Substitutions in a helical minibinder against the glycine cleavage system H protein

The target was the glycine cleavage system H protein of Leptospira borgpetersenii serovar Hardjo-bovis: MAETQAPAGYLFSEKHEWVKVEGDTALIGISDFAQSALGDIVFVDLPKSGKTVKQFETFGTIESVKAAEDLYAPVGGEVIESNSALSKNPGDVNSKPFDSWMIKVKGFSTSELEKLLSPEKYKALVAKLE

The starting design was an 87-residue minibinder: MSYEERIRRLLRWAAREFEGVEDREFLRLLEEVMRAESNGEILERMAELLYYAEQHNEEAAEIAKEYVRAILALIIGEAEEEARRRR

Co-folded model of the target and the binder:
């Protein structure tokens, strides 16, 4: 019963998306638990730069061999960049989930961050699912 | 969603990438992909589109390859799942 990965410096939603704040931007991706549950990732559909996303609403879609799932924004804001490297190498989400950011957003608020789970609370959440 | 629905959605997403393309032969070949009725026909029409695109529009060819890879993975996944059900 291995403990799920939840690196320091990240915050988490209950939908298994992570946030890493870098200055005035937030990087967003999915956790190791999420990629493991999905299996081999074959495609990600991500929004264009300039699009506004809202906290806890969909920002894109991820496709594995066995399933497609919606991606939910852990914080809202304006998308300033989507990670085009994942179009070419979607399997990076499987092999290095915490380095494989999907979108960068600006304009999120401190109050939105306060609704997210710390690494320890996220580990506790995942432990109850297993 | 069924594999068929997921494959059709990927095809629609691919077509969206090419909304600005003005090359009529490319668009005709893309339409043939969109009208394909079986997995085999989808793959055949995508191969024809890719062959044309590699000769005429390298950027479009590179984008199309990303979708071909995903669609092929789903077609193989569907076939493998069907084989497991027959055990």
């Amino acid at each position: 019963m291995a403990e799920t990965q939840a690196p320091a410096g990240y915050l988490f939603s209950e939908k298994h998306e992570w946030v890493k704040v870098e200055g005035d931007t937030a990087l967003i991706g999915i956790s190791d638990f999420a990629q493991s549950a999905l299996g081999d990732i074959v495609f990600v559909d991500l929004p264009k730069s300039g699009k506004t996303v809202k906290q806890f609403e969909t920002f894109g879609t991820i496709e594995s061999v066995k399933a497609a799932e919606d991606l939910y924004a852990p914080v809202g804001g304006e998308v300033i960049e989507s990670n085009s490297a994942l179009s070419k190498n979607p399997g990076d989400v499987n092999s290095k989930p915490f380095d494989s950011w999907m979108i960068k957003v600006k304009g999120f608020s401190t109050s939105e961050l306060e609704k997210l789970l710390s690494p320890e609370k996220y580990k506790a959440l995942v432990a109850k699912l297993e | 969603m069924s594999y068929e629905e997921r494959i059709r959605r990927l095809l629609r997403w691919a077509a969206r990438e090419f909304e600005g393309v003005e090359d009529r032969e490319f668009l005709r070949l893309l339409e043939e992909v969109m009208r394909a009725e079986s997995n085999g026909e989808i793959l055949e029409r995508m191969a024809e589109l890719l062959y044309y695109a590699e000769q005429h529009n390298e950027e479009a060819a590179e984008i199309a390859k990303e979708y071909v890879r995903a669609i092929l993975a789903l077609i193989i996944g569907e076939a493998e799942e069907e084989a497991r059900r027959r055990r």

All structures here were computed, and every statement about binding rests on a prediction of the interface, not on a measurement.

The site lay mostly on the target's strands, where hydrophobic Val42 and Phe43 sat near acidic Asp45 and Glu63, with Val65 in an adjoining loop. From the binder's first helix, Arg6 and Arg9 formed salt bridges with target Glu63, and Arg16 with target Asp45. Binder Tyr3 and Arg6 hydrogen-bonded to the backbone around the loop, while Leu10 and Trp13 lay against target Phe43. From the fourth helix, Tyr67, Ala70 and Ala73 covered the hydrophobic pair, Leu74 met target Val65, and Glu66 rested on target Ser87.

The first mutant changed glutamate 37 to arginine, in a binder loop that had no stable contact with the target. It ranked worse, and the starting design remained the current lead. The arginine made no lasting contact either, so the interface offered no explanation.

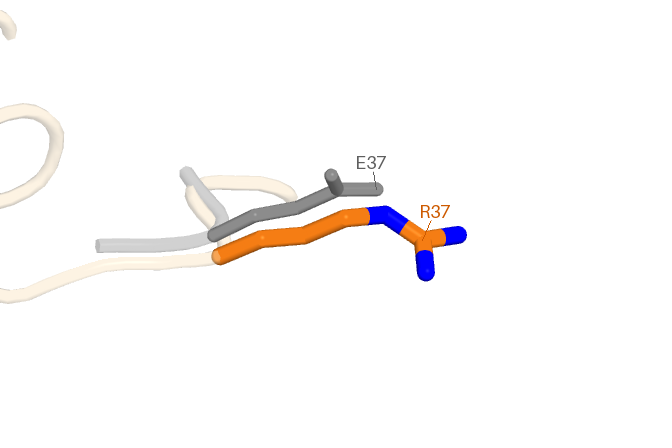
Glutamate 37 to arginine, with no target residue near enough to draw; close-ups show the old side chain in gray, the new one in orange and target residues in blue. Here and below, any dashes link polar atoms that lie close in one sampled model; the text follows the consensus of the predictions, so the two can differ.

In the binder's fourth helix, glycine 77 to alanine altered a residue that only grazed target Val65. Predicted binding was improved, and this mutant became the current lead. The alanine also just grazed Val65, while binder Leu74 lost its packing on that valine and Arg6 lost a hydrogen bond to its backbone. The contacts thus did not account for the gain, which may have come from alanine's stronger preference for a helix.

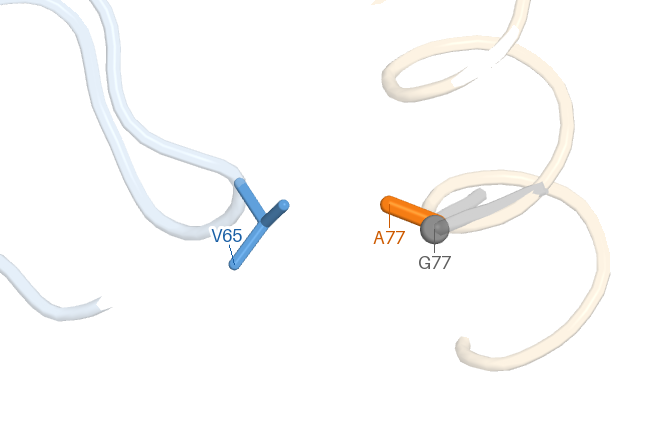
Glycine 77 to alanine, beside target Val65.

Glutamate 17 to aspartate shortened a side chain in the first helix that did not steadily touch the target. The mutant ranked better and was carried forward as the current lead. The aspartate kept the charge and was no more engaged with the target, leaving the cause unclear.

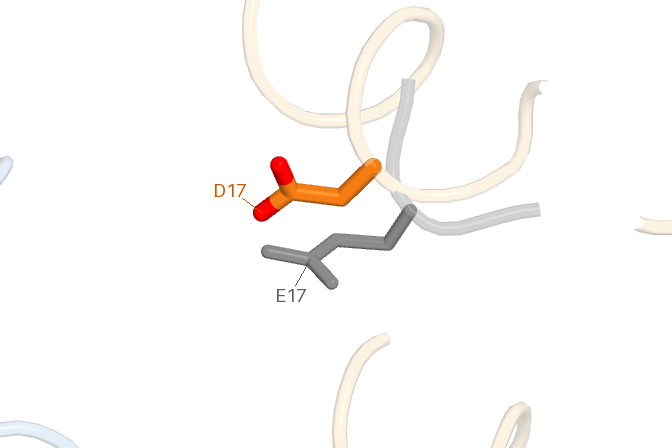
Glutamate 17 to aspartate, with no target residue close enough to show.

Alanine 70 to leucine enlarged a residue of the fourth helix that sat against target Val42 and Phe43. The modelled interface deteriorated sharply, and the alanine was kept. The mutant could not be placed on the target with confidence. Most likely the helix lay so close to the hydrophobic patch that there was room for a methyl group and little more.

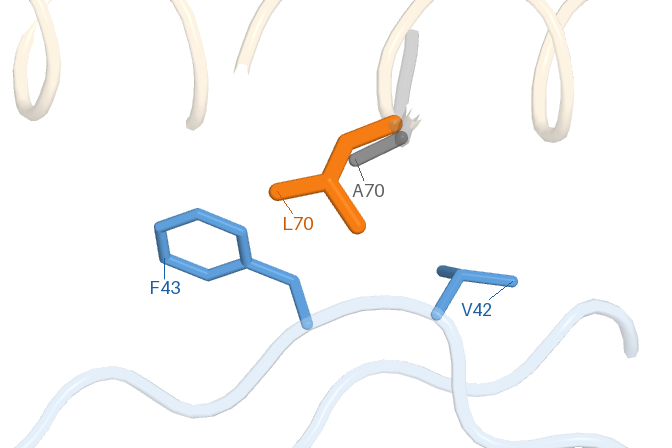
Alanine 70 to leucine, laid onto the earlier design's pose, with target Val42 and Phe43.

Alanine 77 to isoleucine put a larger hydrophobic group where the binder brushed target Val65. It ranked far worse than the current lead and was dropped. No reliable binding pose emerged. A side chain branched at the beta carbon is bulky close to the backbone, and may have crowded the target's loop.

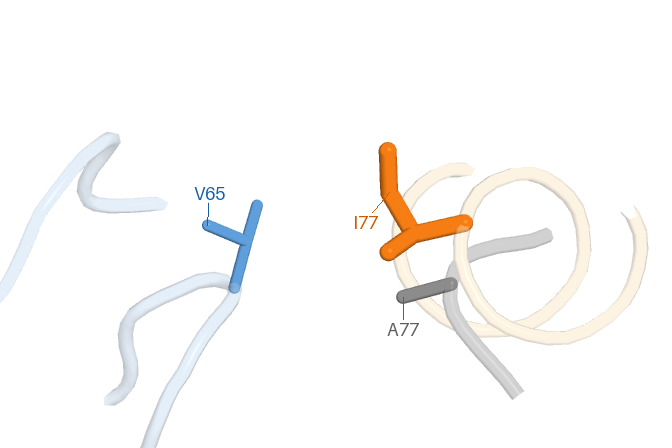
Alanine 77 to isoleucine, beside target Val65.

Alanine 70 to lysine replaced the methyl group facing target Val42 and Phe43 with a long, charged chain. This was predicted to impair binding severely, so the current lead stood. The binder's position became uncertain. Lysine is flexible, but it probably brought the same excess bulk as leucine, together with the cost of burying a charge.

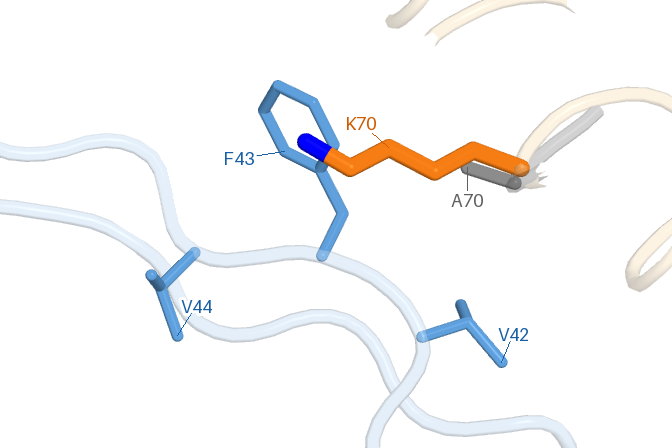
Alanine 70 to lysine, laid onto the earlier design's pose, with target Val42, Phe43 and Val44.

Alanine 70 to threonine made a smaller addition at the same contact with target Val42 and Phe43. Predicted binding was greatly reduced, and the substitution was discarded. Again there was no trustworthy pose. Threonine adds only a methyl and a hydroxyl, which suggested a very tight fit here, though its weaker helix preference may also have counted.

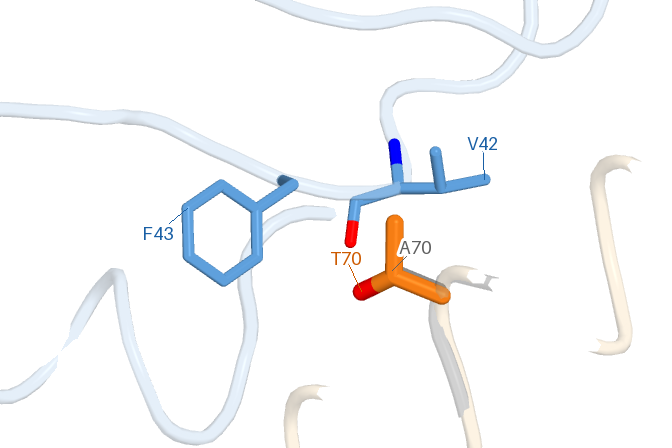
Alanine 70 to threonine, laid onto the earlier design's pose, with target Val42 and Phe43.

Next door in the fourth helix came arginine 69 to phenylalanine. In the current lead, this arginine hydrogen-bonded to the backbone of target Lys88. Predicted binding was essentially unchanged, and the arginine stayed. The phenylalanine gave up the hydrogen bond and lay against target Val42 instead, apparently trading a polar contact for a hydrophobic one of similar worth.

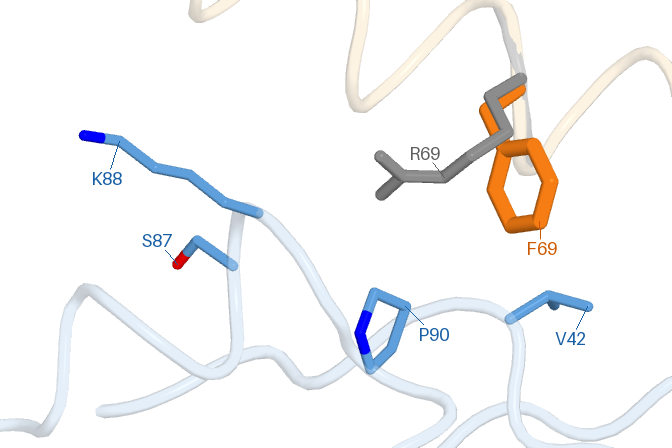
Arginine 69 to phenylalanine, with target Val42, Ser87, Lys88 and Pro90.

Arginine 6 to serine cut back a residue in the first helix that formed a salt bridge with target Glu63, hydrogen-bonded to the backbone of target Ser64 and Ala67, and leaned on that alanine. The mutant ranked far worse and was set aside. Serine managed a hydrogen bond to Glu63, but the salt bridge and backbone bonds were gone. Binder Tyr3 also lost its bond to the backbone of target Val65, although binder Ala77 now settled against that valine. Arginine's length and charged, hydrogen-donating tip seemed necessary to hold the acid and the backbone together.

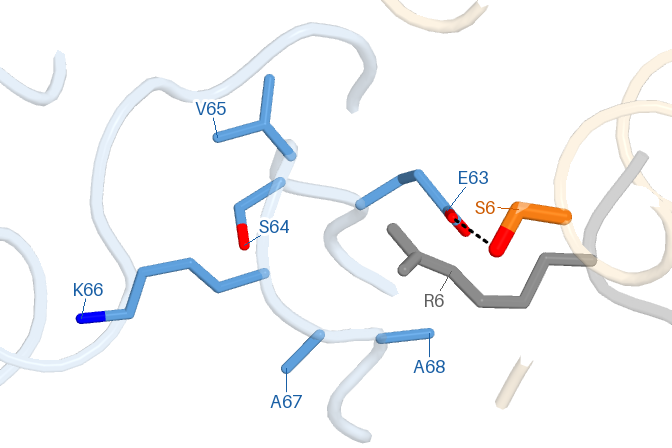
Arginine 6 to serine, with target Glu63, Ser64, Val65, Lys66, Ala67 and Ala68.

Alanine 77 to lysine revisited the binder's glancing contact with target Val65. The modelled interface deteriorated greatly, and the current lead kept its alanine. The lysine did pack against Val65, so more contact was not in itself a benefit. As with isoleucine, the side chain may simply have been too large, and here it also put a charge near a nonpolar surface.

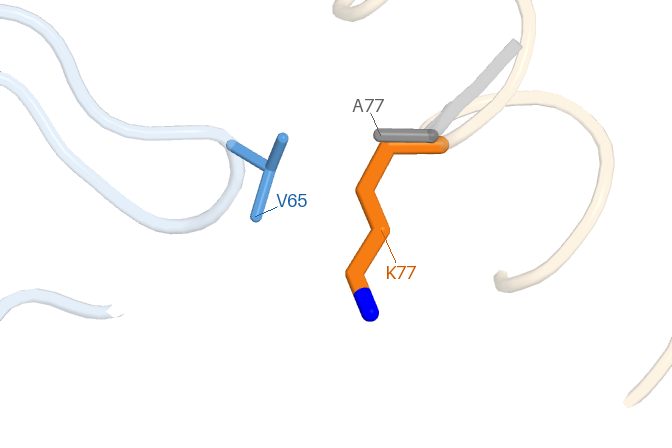
Alanine 77 to lysine, beside target Val65.

A double mutant combined glutamate 48 to leucine, in the third helix, with glutamate 66 to alanine, in the fourth. Glu48 had no regular partner on the target, whereas Glu66 rested on target Ser87. The modelled interface improved, and both substitutions entered the current lead. Leu48 stayed out of the interface, and Ala66 lightly touched target Phe43 and Ser87. Removing a charge beside the hydrophobic patch may have helped, as may presenting less negative charge to an acidic site, but neither substitution was tested alone.

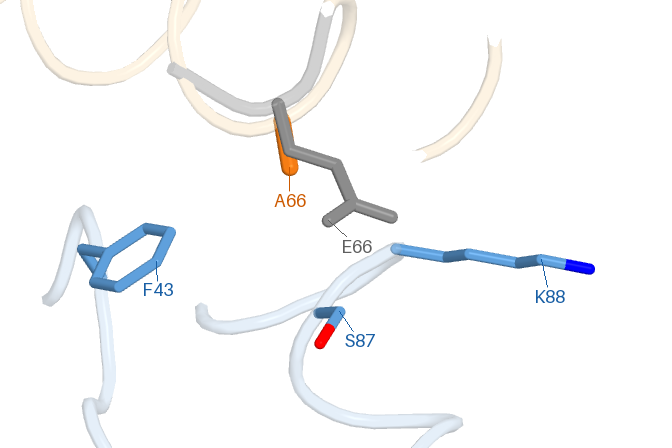
Glutamate 66 to alanine, with target Phe43, Ser87 and Lys88.

Isoleucine 75 to alanine trimmed a residue of the fourth helix that made no persistent target contact. Predicted binding fell steeply, and the isoleucine was retained. The alanine made no such contact either, yet binder Tyr3 lost its hydrogen bond to the backbone of target Val65. One plausible reading was that Ile75 supported the binder's own packing and so kept the interface helices aligned.

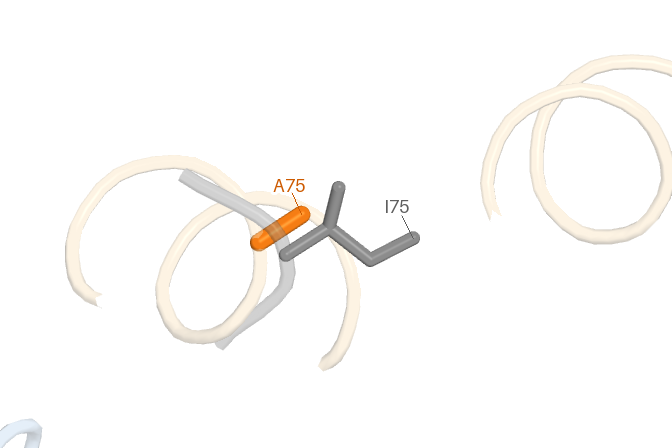
Isoleucine 75 to alanine, with no target residue near enough to draw.

Tyrosine 67 to methionine exchanged a binder ring lying on target Phe43 for a flexible hydrophobic chain. It ranked far worse than the current lead and was not kept. The prediction did not settle on a dependable pose. Hydrophobic character alone appeared insufficient, perhaps because Phe43 needed a broad, rigid partner.

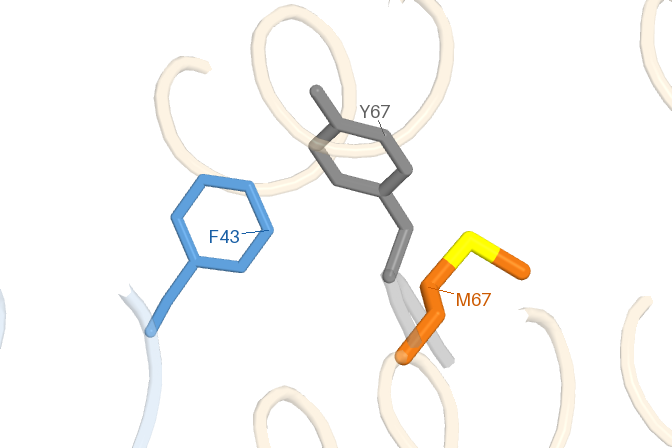
Tyrosine 67 to methionine, beside target Phe43.

Alanine 15 to lysine, in the first helix, was paired with valine 68 to tyrosine, in the fourth. Neither original residue had a steady hold on the target. The pair ranked about level with the current lead and was not adopted. The new side chains also stayed clear of the interface, which probably explained why their bulk was tolerated, though opposing effects could have cancelled.

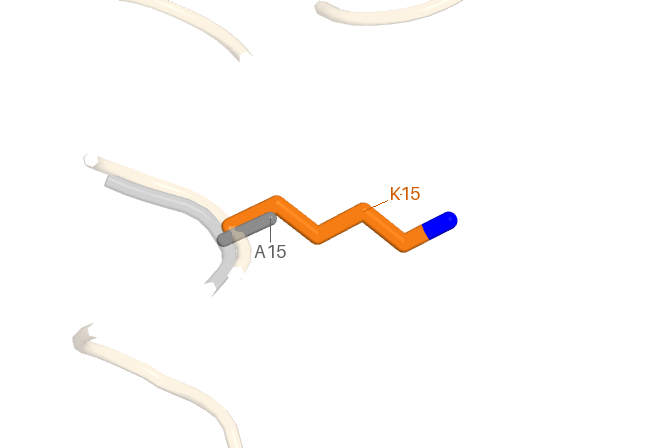
Alanine 15 to lysine, with no target residue close enough to show.

Glutamate 37 to arginine was then repeated on the current lead, where this loop residue still lacked a stable target contact. Predicted binding was about the same, and the glutamate remained. The arginine again found no partner. Since it had ranked worse in the starting design, its effect may have depended on the surrounding sequence.

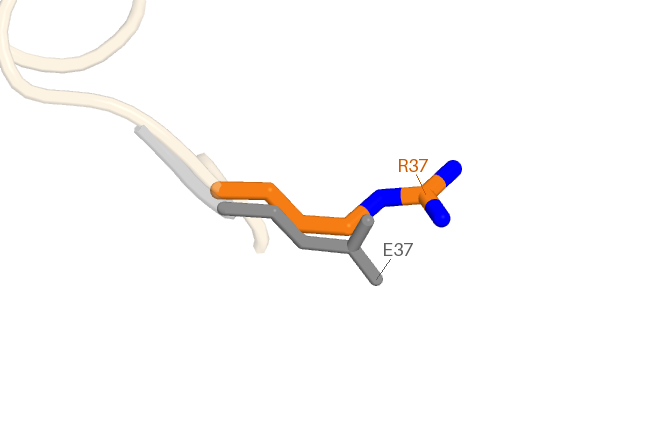
Glutamate 37 to arginine, with no target residue within drawing range.

Tyrosine 67 to serine placed a small polar group at the binder's aromatic contact with target Phe43. The substitution was predicted to impair binding heavily and was rejected. As with methionine, the binder could not be positioned reliably. Both results pointed to a need for tyrosine's ring, although no other aromatic residue was tried there.

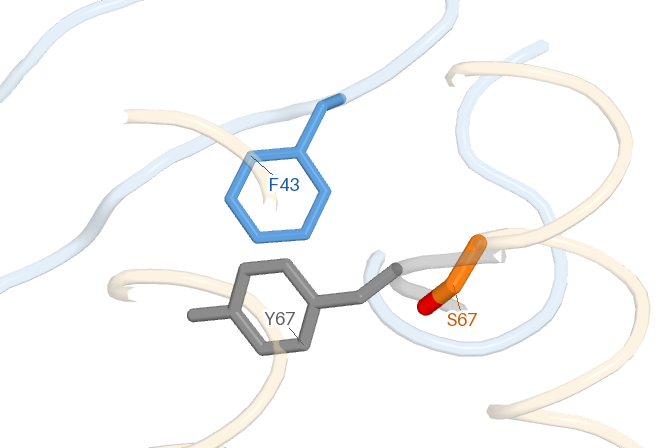
Tyrosine 67 to serine, beside target Phe43.

Glutamate 19 to arginine reversed a charge in the loop after the first helix, at a position with no lasting target contact. The ranking hardly moved, and the current lead was unchanged. Arg19 did not engage the target. Binder Arg69 gained a hydrogen bond to the backbone of target Ser87, with no evident benefit.

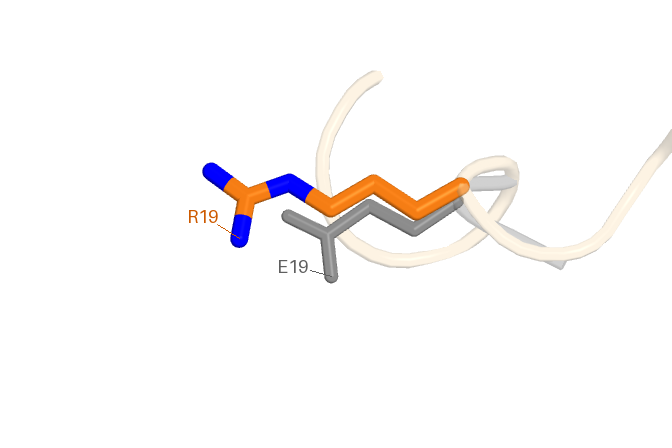
Glutamate 19 to arginine, with no target residue near enough to draw.

Tryptophan 13 to glutamate came together with alanine 70 to glutamate. The tryptophan stretched from the first helix across target Phe43, Asp45, Thr61 and Glu63, and the alanine sat on target Val42 and Phe43. The mutant ranked far worse, and neither substitution was kept. It had no convincing pose. Losing the broad indole ring and bringing acids up to a hydrophobic patch with acidic neighbors were both likely to be costly. Every other replacement of Ala70 had ranked far worse by itself, however, so the tryptophan's share could not be judged.

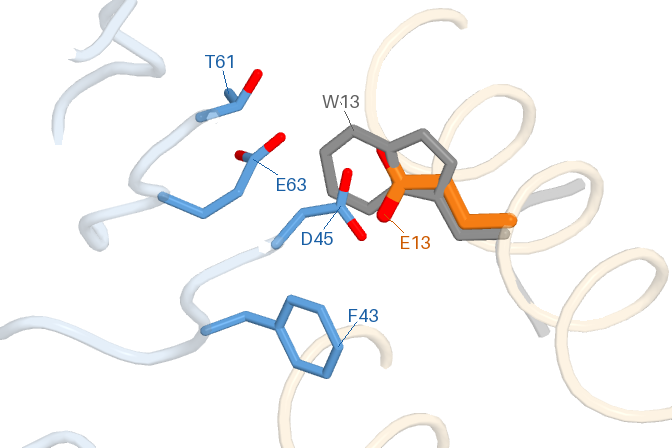
Tryptophan 13 to glutamate, laid onto the earlier design's pose, with target Phe43, Asp45, Thr61 and Glu63.

The best design overall carried glutamate 17 to aspartate, glutamate 48 to leucine, glutamate 66 to alanine and glycine 77 to alanine. It ranked far better than the start, and its interface was predicted with confidence. Its sequence was: MSYEERIRRLLRWAARDFEGVEDREFLRLLEEVMRAESNGEILERMALLLYYAEQHNEEAAEIAKAYVRAILALIIAEAEEEARRRR

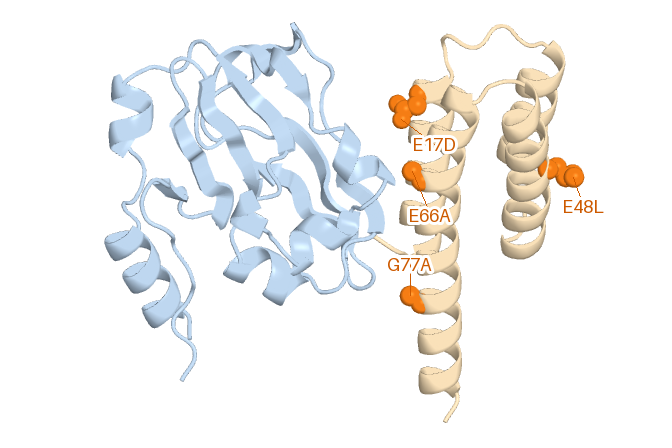
The whole final complex, with the target in pale blue, the binder in pale orange and the side chains that differ from the start as orange spheres.

Against this target, the predictions favored a binder that fitted closely over target Val42 and Phe43, with tyrosine's ring at binder position 67 and a side chain as small as alanine at 70. They also favored arginine at binder position 6, reaching target Glu63 and the nearby backbone. Binder Leu10, Trp13 and Ala73 completed the hydrophobic cover, Arg9 and Arg16 paired with the target's acids, and Tyr3 bonded to its loop, although none of these was varied alone. Binder position 69 accepted either arginine or phenylalanine.

The predicted gains came at the rim of the interface or away from it: alanine at binder position 77, aspartate at 17, and leucine at 48 together with alanine at 66. The changes to avoid, by the same predictions, were anything larger than alanine at 70, bulky residues at 77, shortening Arg6, removing the ring of Tyr67, and trimming Ile75, which mattered despite having no steady contact with the target.